Researcher: The target is a DUF4488 domain-containing protein from Flavobacterium.

Target sequence: MKKNIPFLLLFFICSVLPPINAQSNIKNKTNLLEGIWLFKGQKTSDKPEMGFVPMNTGVLKIISSDGKFTNFTPNPYKIIIGTDGIGHIESDSIYIESVKHSVIPSLIGKDNRLIYKLRDNFLYLKFFLEKNALNQDVNIWIEEVWEKAQMPHQYFSETIK

Starting nanobody, numbered sequentially: QVQLQESGGGLVQAGGSLRLSCTVSGRTFSNDLLGWFRQAAGKGREFVAAMRWDGSSTYHTDSVKGRFTISKDSAKNTMYLQMNSLKPEDTAVYYCAHMKLLGPYAVHLPILNWGQGTQVTVSS

The two are predicted to dock like this:
């Protein structure tokens, strides 16, 4: 009886399950974009001669470690969320944002496919825009530049005794 | 902070007209955008119409183009939405909004403040 149920058969059944480490590697790629990002400006495909146009708008993007994203503009009186949802990295160059709530109705329920590039403290997001926030047809490529919030040069820590 | 107060909502039969008002108080800038959103029951807020505060541009969503006209009276600091040829699908709470227009493509439309809303009901 003991010799007729080899330890190998139990290992074969267990070996068909995917390892936990593969799932954590996917989450590590999603964490690449984690941070608080300040919108710096954009360039557009219909005006290539303009190049990058700096825009001091105060728009922020928060991407959390679980992939939730939130776009908003703070002001001294109140904060109103513009767009939020779930994002994930699909490849080394593609970031997908699945919009759950937005003041831009045409974005809701769509997966926004963003070409991304990280360089130093900057995130570049390129996407095709069919309709703007005012529901006008525009049909252009937009490349946005976002700057990551920096850690302070000096943190004070709890002293361990 | 810019304060916004709507008025002029009500009940109207299909084909009728209403004029909404939004009184604006507080400091605005030339690149500010003021406009109207609406929210039907069970739905999110959707853009209806907007104008630059300096009067240089107006914007309308396709479903209201030709029927709704946005305007302002600078002396009264009041923005208007003239709604003609009203349809039952125009039934919603209408909100005045203060926004920043961030370039010609408005990819990010920061909403700085909302009014309280005014109900418009269009009966068939």
């Amino acid at each position: 009886m003991k010799k007729n149920i080899p330890f190998l058969l139990l290992f074969f059944i267990c070996s068909v399950l995917p390892p936990i480490n593969a799932q954590s590697n996917i989450k590590n790629k999603t964490n690449l974009l984690e941070g608080i990002w300040l919108f710096k400006g954009q360039k557009t495909s219909d005006k290539p001669e303009m190049g990058f146009v700096p825009m001091n708008t105060g728009v922020l993007k928060i991407i959390s470690s679980d992939g939730k994203f939130t776009n908003f503009t703070p002001n001294p009186y109140k904060i109103i969320i513009g767009t939020d949802g779930i994002g994930h990295i699909e490849s080394d160059s593609i970031y997908i944002e699945s919009v759950k709530h937005s003041v831009i109705p045409s974005l809701i329920g769509k997966d926004n496919r963003l070409i991304y590039k990280l360089r130093d403290n900057f995130l570049y997001l390129k996407f095709f825009l069919e309709k703007n926030a005012l529901n006008q047809d525009v049909n252009i490529w937009i490349e946005e530049v976002w700057e990551k919030a920096q850690m302070p040069h000096q943190y004070f820590s709890e002293t361990i005794k | 902070q810019v304060q916004l107060q709507e008025s002029g909502g009500g009940l109207v039969q299909a084909g009728g007209s209403l004029r909404l008002s939004c009184t604006v108080s507080g400091r605005t800038f030339s690149n500010d955008l003021l406009g109207w959103f609406r929210q039907a029951a069970g739905k999110g807020r959707e853009f209806v119409a907007a104008m630059r505060w300096d009067g240089s541009s107006t914007y309308h969503t396709d479903s209201v183009k030709g029927r709704f006209t946005i305007s302002k009276d600078s002396a009264k600091n009041t923005m208007y939405l003239q709604m003609n040829s009203l349809k039952p699908e125009d039934t919603a709470v209408y909100y005045c909004a203060h926004m920043k227009l961030l370039g010609p493509y408005a990819v990010h439309l920061p909403i700085l403040n909302w009014g309280q809303g005014t109900q418009v009901t269009v009966s068939s």

Modeller: All structures and binding effects here are computed estimates, with no experimental confirmation.

Researcher: What happens with the nanobody's CDR3 edits alanine 106 to glycine and leucine 112 to tyrosine?

Modeller: The candidate is inferior to the starting design, our parent, by the score. Ala106 made a backbone hydrogen bond with target Ala133, while Leu112 grazed target Asn75, Lys78 and Ile80. No reliable pose emerges, so the cause is unclear.

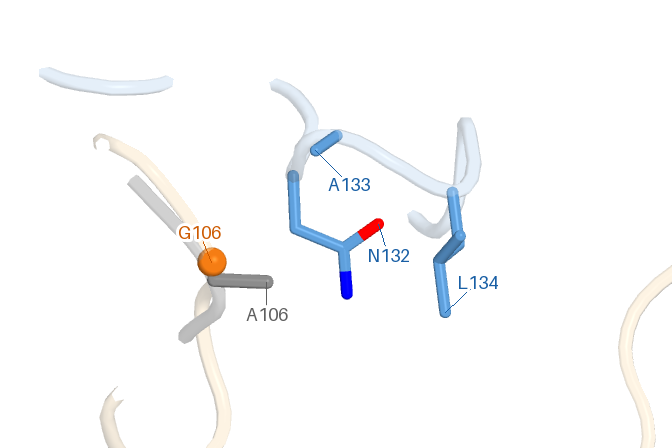
Alanine 106 to glycine near target Asn132, Ala133 and Leu134, with the old side chain gray, the new orange and the target blue. The close-ups each come from a single predicted structure, whose polar contacts are dashed; only those that persist from model to model count as bonds in the text.

Researcher: And proline 104 to leucine with leucine 109 to serine, both in CDR3?

Modeller: The predicted effect is negative, and the pose is uncertain. Pro104 only brushed target Asn132, but its ring may brace the loop. Serine may be too small and polar to replace Leu109 against target Ala133.

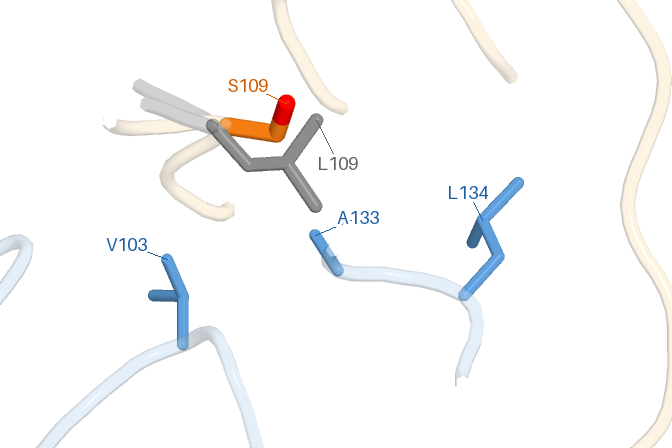
Leucine 109 to serine near target Val103, Ala133 and Leu134.

Researcher: What about CDR3's glycine 103 to aspartate with alanine 106 to glycine?

Modeller: This candidate is far superior by the score and becomes the parent. Asp103 packs against target Met55, which glycine hardly reached, while Gly106 loses the backbone bond to target Ala133. The binder's Tyr105 gains hydrogen bonds to target Thr44 and Asn132, and its Asp62 to target Asn135. The loop may settle better, though neither edit can take sole credit.

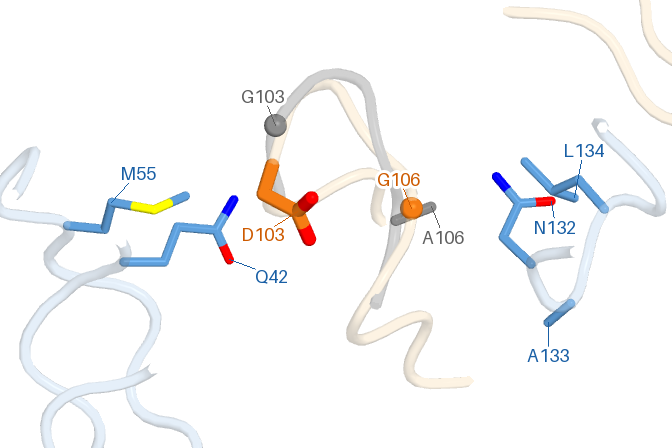
Glycine 103 to aspartate and alanine 106 to glycine near target Met55, Asn132 and Ala133.

Researcher: How does CDR1's asparagine 31 to threonine fare with CDR3's valine 107 to alanine?

Modeller: The predicted effect is strongly negative. Neither residue at 31 makes steady contact. Val107 packed against target Phe127 and Ile142, whereas Ala107 hydrogen-bonds through its backbone to target Asn71 and Thr83 in a different pose. That suggests a lost hydrophobic anchor.

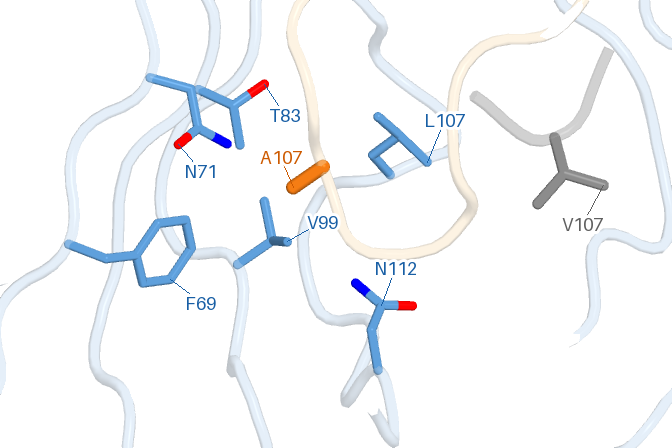
Valine 107 to alanine near target Asn71 and Thr83, with the parent overlaid on the candidate's pose.

Researcher: Suppose valine 107 to alanine comes with leucine 112 to tyrosine.

Modeller: That is far inferior by the score, with no dependable pose. Alanine may again be too short to reach target Phe127 and Ile142, though Tyr112 has also featured in a setback.

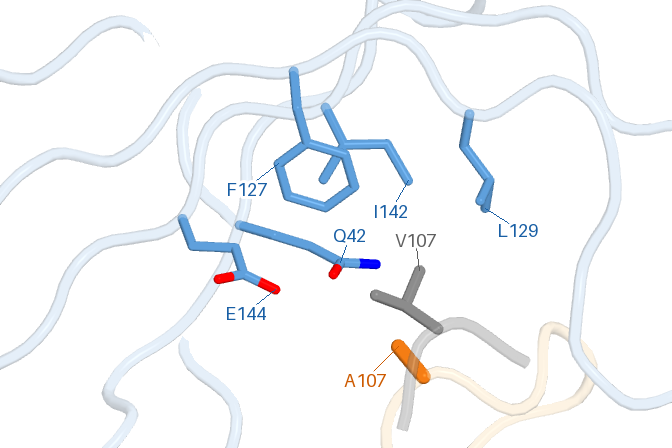
Valine 107 to alanine, overlaid on the parent's pose, near target Phe127, Leu129 and Ile142.

Researcher: And CDR3's tyrosine 105 to valine with glycine 106 to serine?

Modeller: Here the predicted effect is negative. Tyr105 packed against target Thr44, Asp46, Val138 and Ile140, hydrogen-bonding to the first two. Valine, lacking both ring and hydroxyl, merely skims target Gln42 and Asn132. Ser106 restores the backbone bond to target Ala133, apparently without compensating.

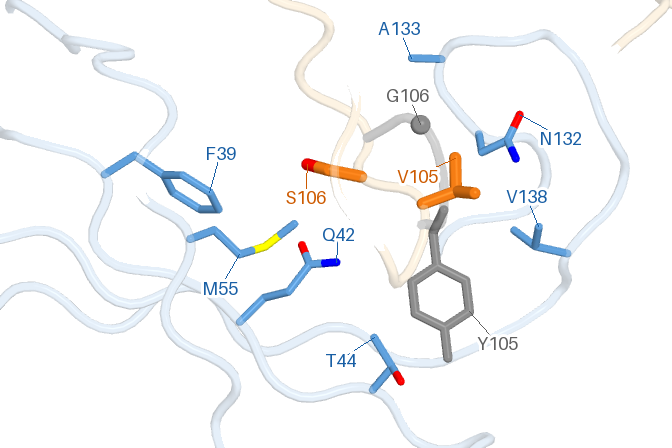
Tyrosine 105 to valine and glycine 106 to serine near target Gln42, Thr44 and Ala133.

Researcher: What of aspartate 103 to valine and tyrosine 105 to glutamine?

Modeller: By the score it is far inferior, and its placement is unresolved. Glutamine can hydrogen-bond but offers no ring to lay against target Ile140, and valine removes the charge beside target Met55. Either could matter.

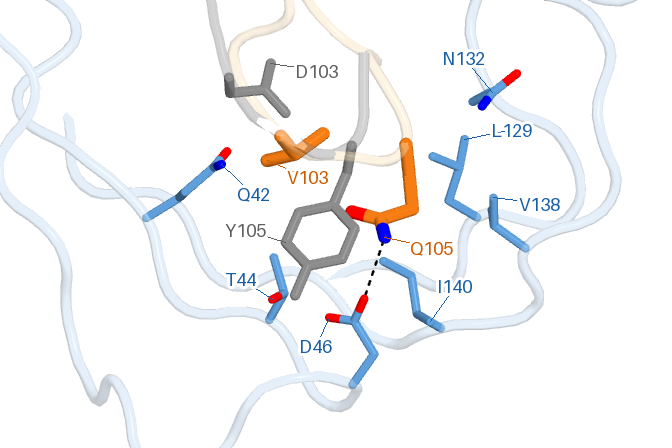
Aspartate 103 to valine and tyrosine 105 to glutamine near target Thr44, Asp46 and Ile140.

Researcher: How about CDR3's leucine 102 to isoleucine with aspartate 103 to asparagine?

Modeller: The predicted effect is sharply negative, leaving no trustworthy pose. The parent's residues packed against target Thr57 and Met55, respectively. Both edits preserve size, so branching at 102 or charge at 103 may be important.

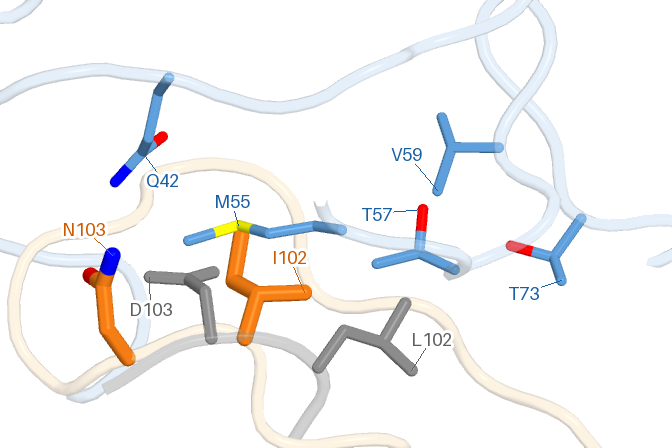
Leucine 102 to isoleucine and aspartate 103 to asparagine near target Met55 and Thr57.

Researcher: And CDR2's tyrosine 59 to arginine with aspartate 103 to alanine?

Modeller: The candidate is far inferior by the score and lacks a convincing pose. Tyr59 lay against target Leu134 and Gln136, where charged arginine may fit poorly. Replacing Asp103 again accompanies a large drop, though always alongside another edit.

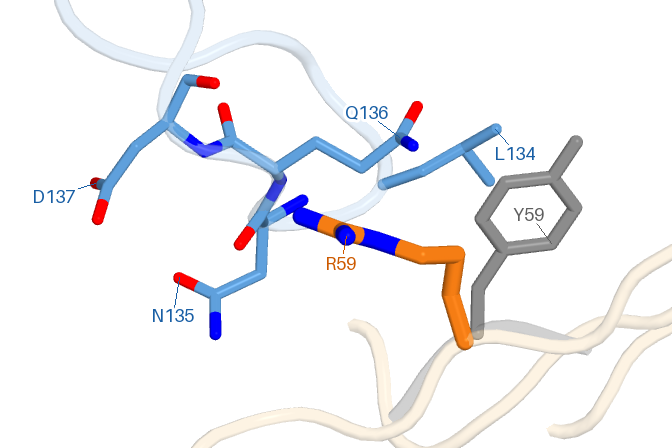
Tyrosine 59 to arginine, overlaid on the parent's pose, near target Leu134 and Gln136.

Researcher: What do tyrosine 105 to tryptophan and proline 110 to threonine do in CDR3?

Modeller: The predicted effect is roughly neutral, so the parent stays. Trp105 loses the hydrogen bond to target Thr44 and packing on Val138, but keeps tyrosine's other contacts, suggesting another aromatic can serve. Thr110 rests on target Thr73, as proline did.

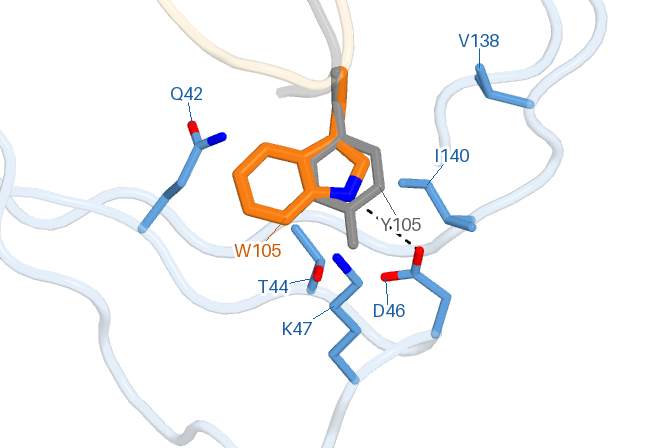
Tyrosine 105 to tryptophan near target Thr44, Asp46 and Ile140.

Researcher: And leucine 102 to phenylalanine with tyrosine 105 to leucine?

Modeller: It is far inferior by the score, with the pose in doubt. Phenylalanine may crowd target Thr57, while leucine cannot make tyrosine's side-chain hydrogen bonds to target Thr44 and Asp46.

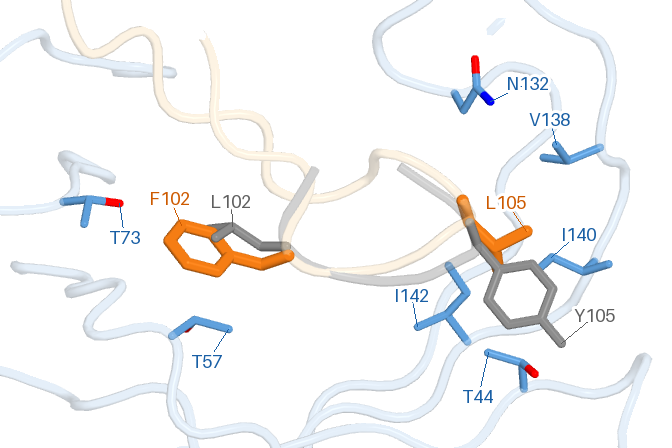
Leucine 102 to phenylalanine and tyrosine 105 to leucine near target Thr44, Thr57 and Ile140.

Researcher: How about CDR2's arginine 52 to aspartate with proline 110 to leucine?

Modeller: The predicted effect is strongly positive, making this the parent. Position 52 has no steady contact before or after, and Leu110 still packs against target Thr73. The binder's Gly106 bonds to target Ala133's backbone, and its Leu101 replaces Leu109 against target Leu134. These modest shifts do not explain so large a gain.

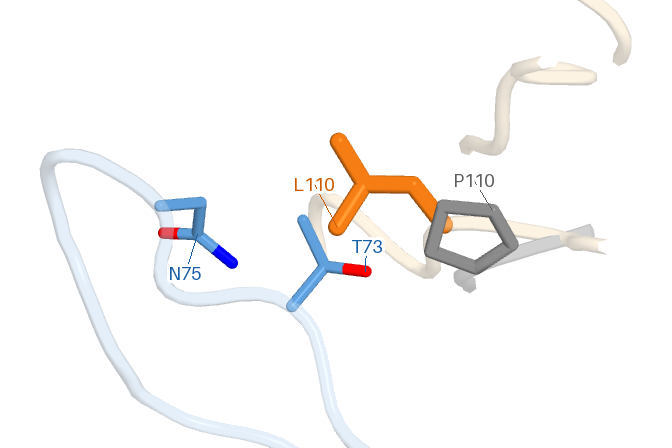
Proline 110 to leucine near target Thr73 and Asn75.

Researcher: What about CDR1's leucine 33 to tyrosine, CDR2's serine 57 to asparagine and leucine 110 to threonine?

Modeller: The candidate is superior by the score, and all three edits carry forward. Tyr33 packs against target Leu134, which leucine scarcely reached, while position 57 still lacks steady contact. Thr110 adds hydrogen bonds to target Asn75 and the backbone of Thr73 and Pro74, although the binder's Asn113 loses its bond to target Lys78. A hydroxyl plausibly suits this polar edge, but Thr110 lacked those bonds earlier, so context seems to matter.

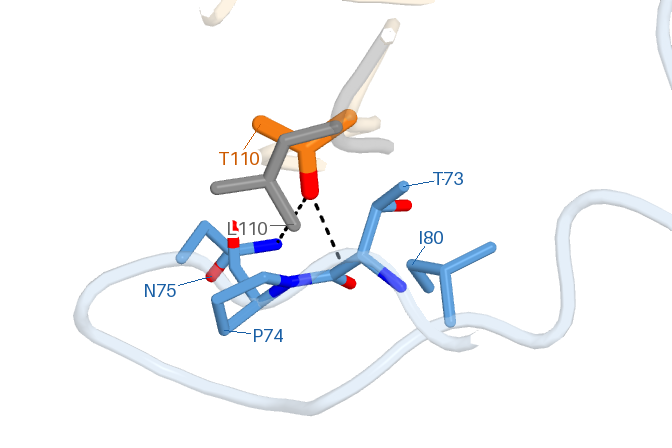
Leucine 110 to threonine near target Thr73, Pro74 and Asn75.

Researcher: And CDR3's leucine 101 to isoleucine, leucine 102 to serine and leucine 109 to asparagine?

Modeller: The predicted effect is heavily negative, with no credible pose. Leu101 packed against target Leu134, Leu102 against Thr57 and Thr73, and Leu109 against Ala133. The polar replacements probably give up useful hydrophobic packing.

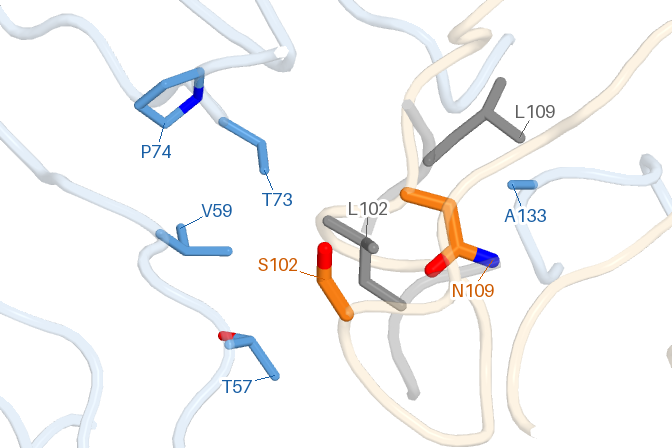
Leucine 102 to serine and leucine 109 to asparagine near target Thr57, Thr73 and Ala133.

Researcher: What happens with glycine 106 to asparagine and valine 107 to proline?

Modeller: By the score that is far inferior, and no clear pose forms. Gly106 bonded to target Ala133's backbone and Val107 packed against target Phe127. Proline's restricted backbone could distort both contacts.

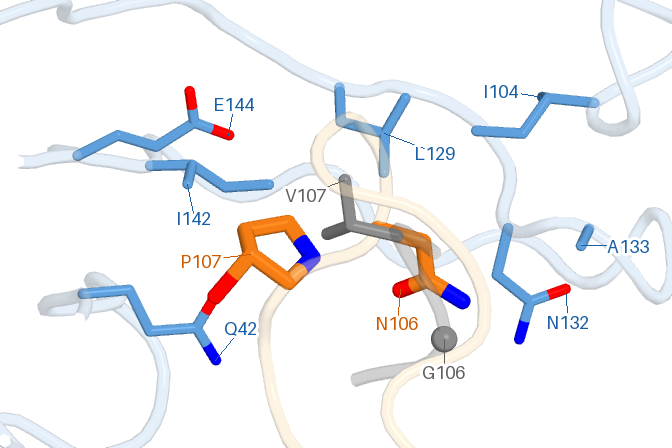
Glycine 106 to asparagine and valine 107 to proline near target Asn132, Ala133 and Ile142.

Researcher: And tyrosine 33 to phenylalanine with glycine 106 to histidine?

Modeller: The predicted effect is strongly negative. Phe33 still packs against target Leu134, and His106 keeps the Ala133 bond while adding packing on target Asn132. However, the binder's Tyr105 and Leu109 lose backbone bonds to target Asn132 and Thr73, respectively. Histidine's bulk may displace the loop, though the missing hydroxyl at 33 could contribute.

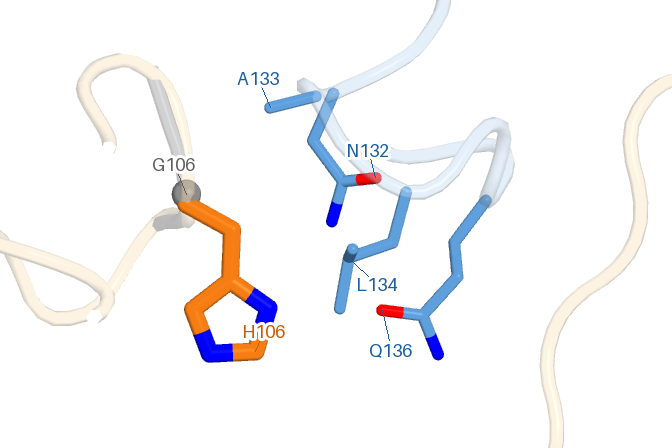
Glycine 106 to histidine near target Asn132, Ala133 and Leu134.

Researcher: Which design is best overall?

Modeller: The current parent, far superior to the start by the score, has a confidently predicted interface. It carries Tyr33, Asp52, Asn57, Asp103, Gly106 and Thr110.

Final sequence: QVQLQESGGGLVQAGGSLRLSCTVSGRTFSNDYLGWFRQAAGKGREFVAAMDWDGSNTYHTDSVKGRFTISKDSAKNTMYLQMNSLKPEDTAVYYCAHMKLLDPYGVHLTILNWGQGTQVTVSS

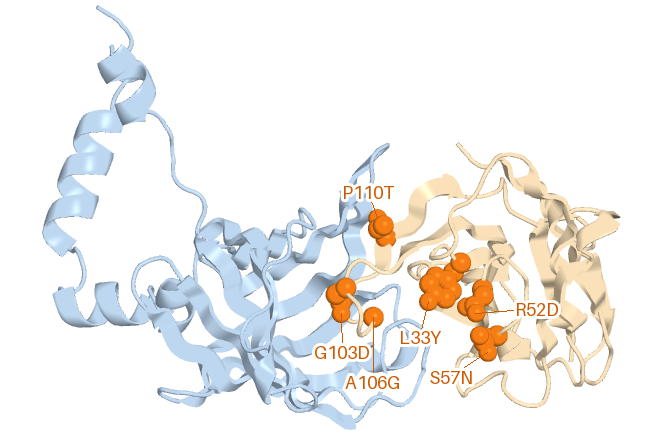
The final complex, with the target pale blue, the binder pale orange and side chains differing from the start as orange spheres.

Researcher: What does this target want from a binder?

Modeller: The predictions favor an interface led by CDR3: a hydrogen-bonding aromatic at 105 against target Thr44, Asp46 and Ile140, valine at 107 against target Phe127, and leucines at 102 and 109. They also favor aspartate at 103, glycine at 106 and threonine at 110, with the binder's Tyr33, Tyr59 and Leu101 around target Leu134. The binder's His108, never edited, hydrogen-bonds to target Glu144.

They disfavor losing the ring at 105, alanine or proline at 107, bulk at 106, tyrosine at 112, and replacing Asp103 or those leucines. Because edits always came together, each preference remains an inference.